The target is a tetratricopeptide repeat protein, a member of a family built from stacked pairs of helices. The site considered here spans several of those helices and their connecting loops, with hydrophobic side chains bordered by charged and polar ones.

Target sequence: MQGMTERLETMLAKGTDNMLLRFSLGKAYAEQDCFGDAERHLRVALEFDPDYSVAWKWLGKACLGQGDKAGARAAWESGLEAARARGDQQVVKELQVFMKRLDKEAAQEGGAAQEA

Starting minibinder, 66 residues: MSDGRDLSDAEIERIARYLLRLVRRNIRSDGSRRRIERAILRAAEDGNAEALIDFVIAFEVALRRQ

Folding the sequences together gives this model.
């Protein structure tokens, strides 16, 4: 895994820069819990192709891994819009689950604070 | 037996065709798809086996399940 990330970084350093390379780097970093590097590359991938809903999914995972729940929600909302526009029902279902989980946590945190 | 550490022109073309099919199947944005297709085709034209293998690796990472 580390050798694969290094190879992809070398590809980038040689001047290859596109959505595929950026997404692959971002996903690989996220899989290694390198969430900051993951977010950086995933945002560039989405600059190339904002309709690539799988990249939004991984961006939200990277934000969540850094404790950024607001960033995760924003990424997954954008991903839902992209996935719906493309008819990608599998990604739609995945993002709905992720966002429902965030909503449940927010409600439980607010409710717990108000209980007697 | 085989001293072909380099890919033949036929092998390069086969890998490039495989990559182009992956691009078409997985990258729907016209601008992004065409940018990647051009890079693959240029690598194939140049006989740049290393670049083609790098694209294979990038797709393997992108498409594998977590």
């Amino acid at each position: 895994m580390q050798g694969m990330t290094e190879r992809l970084e070398t590809m980038l350093a040689k001047g290859t820069d596109n959505m595929l390379l950026r997404f692959s780097l971002g996903k690989a970093y996220a899989e290694q819990d390198c969430f900051g590097d993951a977010e950086r590359h995933l945002r560039v991938a989405l600059e190339f192709d904002p309709d690539y809903s799988v990249a939004w999914k991984w961006l939200g995972k990277a934000c969540l891994g850094q404790g950024d729940k607001a960033g995760a929600r924003a990424a997954w909302e954008s991903g839902l819009e992209a996935a719906r526009a493309r008819g990608d029902q599998q990604v739609v279902k995945e993002l709905q689950v992720f966002m429902k989980r965030l909503d449940k946590e927010a409600a439980q945190e607010g409710g717990a604070a108000q209980e007697a | 037996m085989s001293d072909g550490r380099d890919l033949s022109d036929a092998e390069i073309e086969r890998i490039a065709r495989y990559l182009l099919r992956l691009v078409r199947r997985n990258i729907r944005s016209d601008g992004s798809r065409r940018r990647i297709e051009r890079a693959i085709l240029r690598a194939a034209e140049d006989g740049n086996a290393e670049a083609l293998i790098d694209f294979v690796i990038a797709f393997e990472v992108a498409l594998r399940r977590q």

All structures and outcomes below are model predictions, and none has been checked by experiment.

In the starting design, the binder's third helix lay against target Met4, Met11, Leu20, Phe23 and Ser24. Its second helix met target Asp17, Asn18 and Phe48, and the preceding loop reached target Met19, Asp49 and Arg86. Each variant was compared with its parent, the best design up to that point.

## Variant 1: F55A

Binder Phe55, in the third helix, rested against target Met11 and Leu20. Its replacement by alanine was predicted to be severely damaging, and no reliable bound arrangement emerged. A methyl group probably could not cover the hydrophobic surface that the ring had buried.

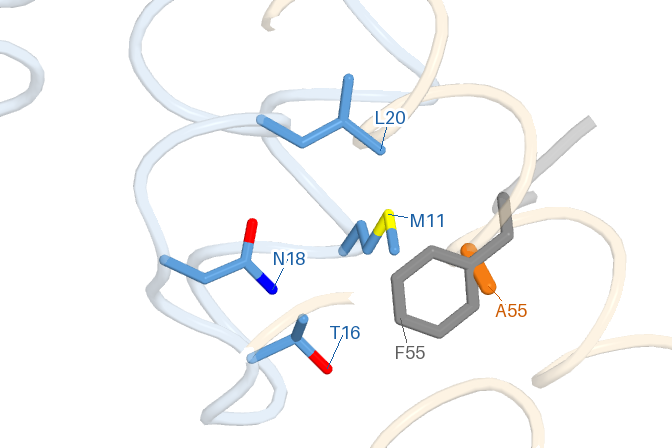
F55A laid onto the parent's pose, with the old side chain in gray, the new one in orange, and target Met11, Thr16, Asn18 and Leu20 in blue. The close-ups each come from a single predicted structure, whose polar contacts are dashed; only those that persist from model to model count as bonds in the text.

## Variant 2: S2P

Ser2, at the binder's N-terminus, had no consistent contact with the target. Proline was predicted to be tolerated but brought no gain, so the parent stayed. It made no lasting contact either, suggesting that restricting the backbone here mattered little.

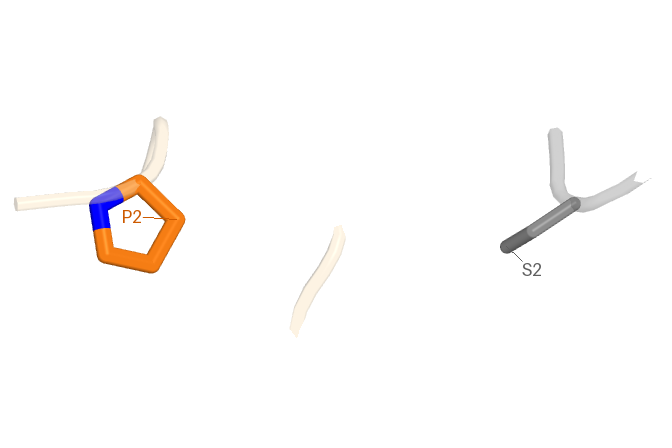
S2P with the parent laid onto the new pose and no target residue near enough to draw.

## Variant 3: R35E

Binder Arg35, in the second helix, hydrogen-bonded to the backbone of target Asp17 and lay against Asn18 and Phe48. With glutamate, predicted affinity was lower. The new side chain only grazed those residues, probably because it is shorter, cannot donate a hydrogen bond and brings negative charge toward an aspartate.

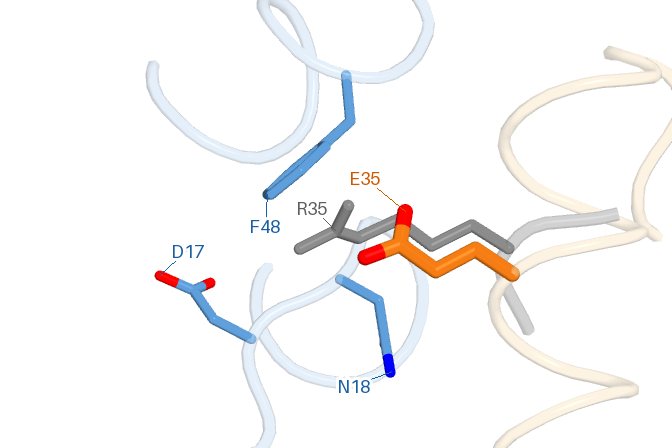
R35E beside target Asp17, Asn18 and Phe48.

## Variant 4: F59L

Phe59, in the binder's third helix, touched target Leu20. The leucine variant was expected to be a much weaker binder. Leucine still reached Leu20, but binder Ile27 and Arg28 left target Met19 and Arg86, while binder Ser29 moved from Asp49 to Arg86. The cost may have come from this disturbance of the loop.

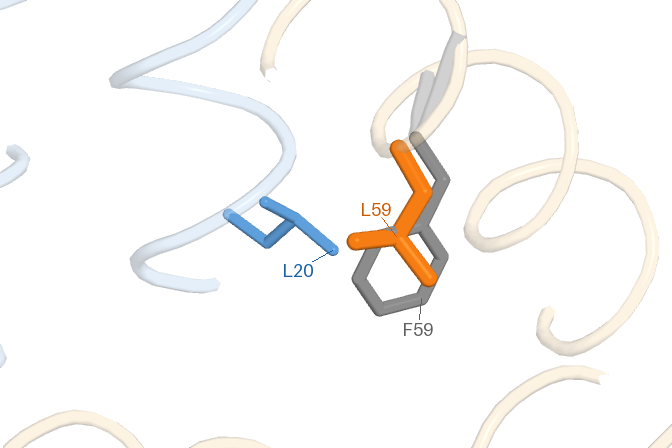
F59L beside target Leu20.

## Variant 5: I36F

Binder Ile36, in the second helix, sat against target Asn18. Phenylalanine here ranked far lower, and the complex could not be modelled with confidence. The rigid ring may have been too bulky for the space beside this target loop.

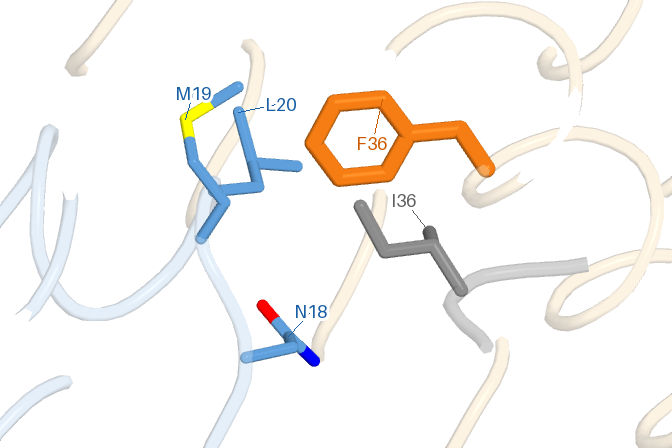
I36F beside target Asn18, Met19 and Leu20.

## Variant 6: S29K

Ser29, in the binder's loop, lay against target Asp49. Lysine left predicted affinity essentially unchanged and was not kept. It touched Asp49 without forming a salt bridge, and binder Gln66 lost contact with target Trp58. Positive charge alone apparently offered little here.

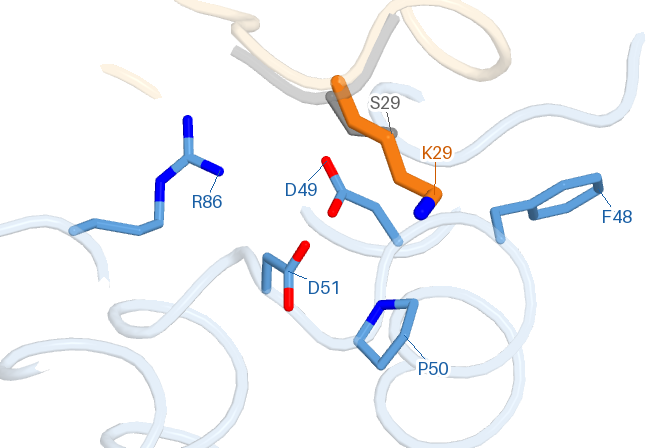
S29K with target Phe48, Asp49, Pro50, Asp51 and Arg86.

## Variant 7: F59I

Isoleucine was next to replace binder Phe59 against target Leu20. This was predicted to weaken binding greatly. The Leu20 contact survived, and binder Ser29 and Ser32 formed hydrogen bonds to target Asp49, but binder Arg28 left Arg86 and Arg35 lost its bond to the Asp17 backbone. As with leucine, a branched side chain seemed to unsettle other parts of the interface.

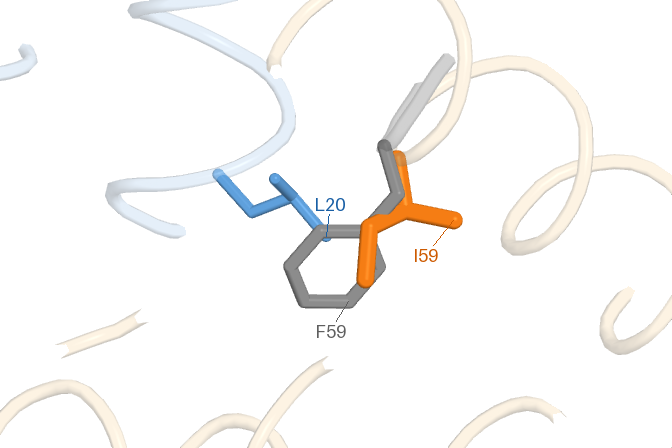
F59I beside target Leu20.

## Variant 8: R28K

Binder Arg28, in the loop, packed against target Arg86. Although lysine preserved the charge, the variant was expected to be a weaker binder. Lysine scarcely reached Arg86. Arginines can stack their flat guanidinium groups despite their like charges, which may explain why an amine was a poor substitute.

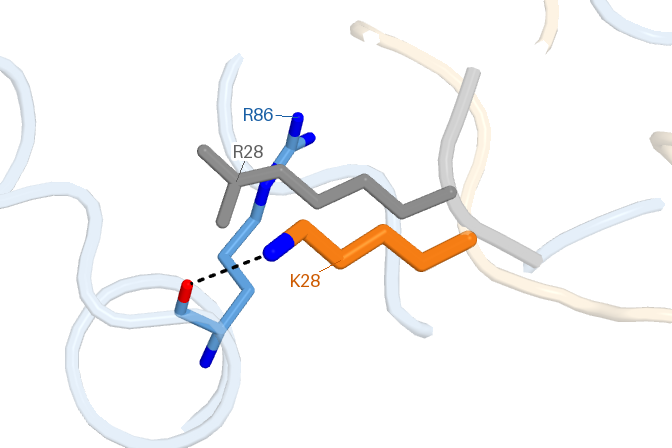
R28K beside target Arg86.

## Variant 9: S29N

Binder Ser29, next to target Asp49, was changed to asparagine. The replacement was predicted to be advantageous, and this variant became the parent. Asn29 retained the Asp49 contact and added a hydrogen bond to target Asp51. Its amide probably placed a donor at a distance that suited this carboxylate better than serine or lysine had.

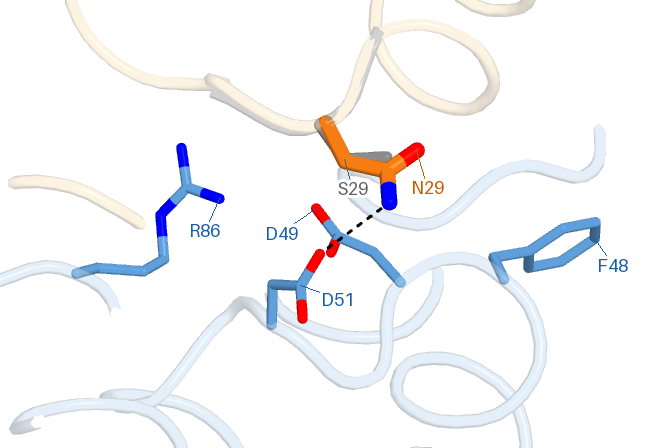
S29N with target Phe48, Asp49, Asp51 and Arg86.

## Variant 10: R35V

Valine replaced binder Arg35, which had contacted target Asp17, Asn18 and Phe48. Predicted affinity was much lower. Valine merely brushed Asn18, and hydrogen bonds from binder Arg28 to the target's Arg86 backbone and from Asn29 to Asp51 disappeared. Together with the glutamate result, this suggested a need for both reach and a hydrogen-bond donor.

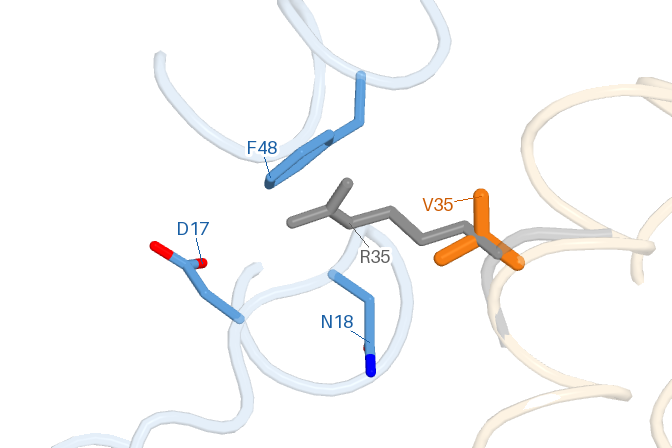
R35V beside target Asp17, Asn18 and Phe48.

## Variant 11: V61I

Binder Val61, late in the third helix, touched target Met4 and Ser24, and its backbone hydrogen-bonded to Lys27. Isoleucine was predicted to strengthen binding and was carried forward with S29N. It preserved those interactions and also reached target Ala28, while binder Ala58 gained contact with Leu8. The extra carbon probably filled spare room between the helices.

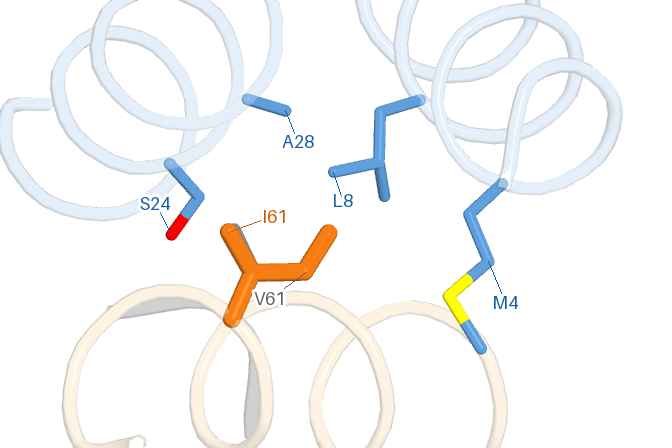
V61I among target Met4, Leu8, Ser24 and Ala28.

## Variant 12: I36L

In the new parent, binder Ile36 touched both Asn18 and Leu20 of the target. Its isomer leucine ranked lower. Leu36 kept only the Leu20 contact, binder Phe55 moved from Leu20 toward Thr16, and binder Arg64 picked up target Met1. With size unchanged, the position of the branch was the likely cause.

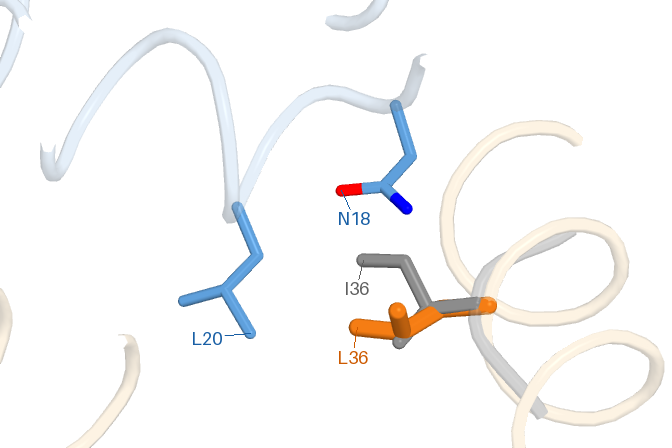
I36L beside target Asn18 and Leu20.

## Variant 13: R33E

Arg33, in the binder's second helix, did not engage the target consistently. Reversing its charge with glutamate was predicted to be tolerated, and the parent was retained. Glu33 also stayed clear of the target, which probably explains the indifference, although binder Ser32 lost contact with Asp49.

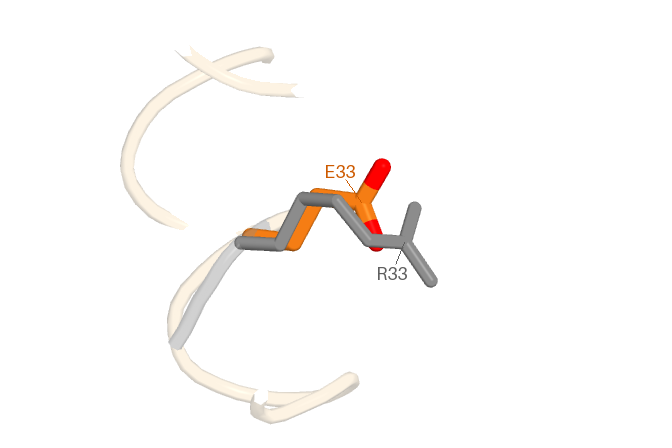
R33E with no target residue near enough to draw.

## Variant 14: F59A

Binder Phe59, still against target Leu20, was cut back to alanine. The variant ranked about level with the parent and was not adopted. Ala59 only skimmed target Leu20 and Ser24, and binder Phe55 and Ala58 also lost their Leu20 contacts. These changes do not explain why alanine fared better than leucine or isoleucine, which were tried in an earlier parent. Perhaps an ill-fitting side chain cost more than an empty space.

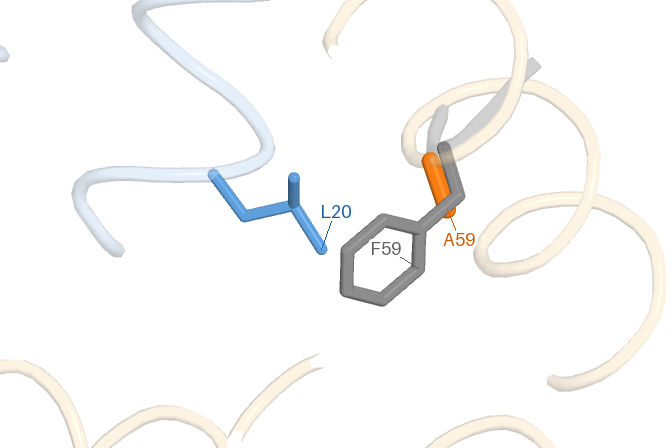
F59A beside target Leu20.

## Variant 15: S32A

Binder Ser32, at the start of the second helix, touched target Asp49. Alanine made no clear difference to predicted affinity, so serine stayed. Ala32 had only glancing contact with target Met19, Phe48 and Asp49, suggesting that the hydroxyl had contributed little.

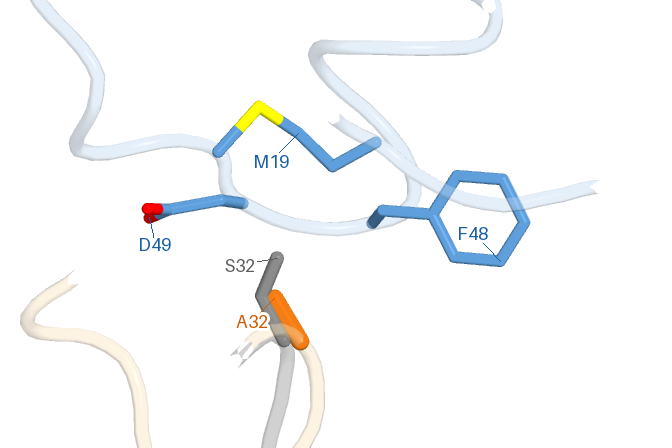
S32A near target Met19, Phe48 and Asp49.

## Variant 16: F59K

Lysine took the place of binder Phe59 beside target Leu20. A much weaker binder was predicted. The binder shifted on the target, Lys59 found no stable partner, and binder Phe55 and Ala58 came away from Leu20. Alanine had lost those contacts too, so the likelier problem was fitting a long, charged side chain against a hydrophobic surface.

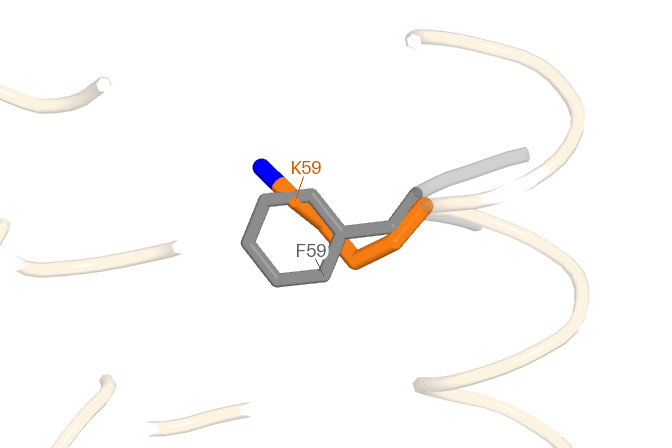
F59K with the parent laid onto the new pose and no target residue near enough to draw.

## Variant 17: I36Y

Tyrosine replaced binder Ile36 against target Asn18 and Leu20. It was predicted to be highly damaging, leaving no trustworthy model of the complex. This echoed phenylalanine and suggested that the space could not take an aromatic ring, with or without a hydroxyl.

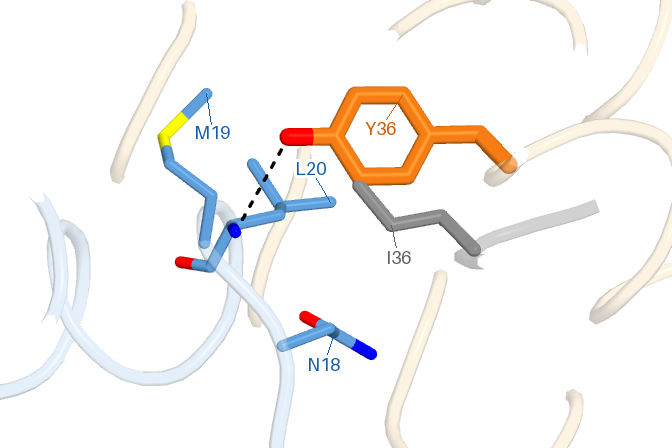
I36Y beside target Asn18, Met19 and Leu20.

## The resulting design

The best design was S29N/V61I. It ranked far higher than the starting design, and its interface was predicted with confidence.

Final sequence: MSDGRDLSDAEIERIARYLLRLVRRNIRNDGSRRRIERAILRAAEDGNAEALIDFVIAFEIALRRQ

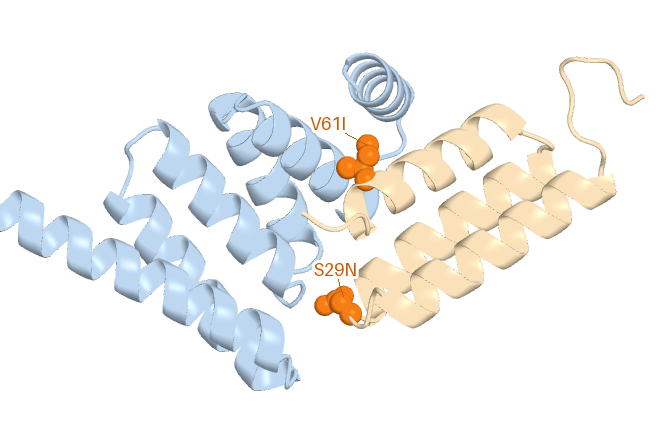
The whole complex, with the target in pale blue, the binder in pale orange and the S29N/V61I side chains as orange spheres.

## What the target wants

The predictions favored closely fitted hydrophobic side chains on the binder: phenylalanine at 55 against target Met11 and Leu20, isoleucine at 36 against Asn18 and Leu20, and isoleucine at 61 against Met4, Ser24 and Ala28. Position 59 accepted phenylalanine or alanine.

Along the target's polar edge, they favored arginine at binder position 35 for the Asp17 backbone, arginine at 28 against Arg86, and asparagine at 29 for Asp51. Salt bridges from binder Glu50, Asp54 and Arg64 to target Lys14, Arg7 and Glu31 were present in the final model, but their importance was not probed. Binder positions 2, 32 and 33 were indifferent to the replacements tried.

The predictions argued against alanine at 55, aromatic rings or leucine at 36, branched side chains or lysine at 59, glutamate or valine at 35, and lysine at 28. Several of these would pass as conservative replacements, so on this target side-chain shape appeared to matter as much as chemical class.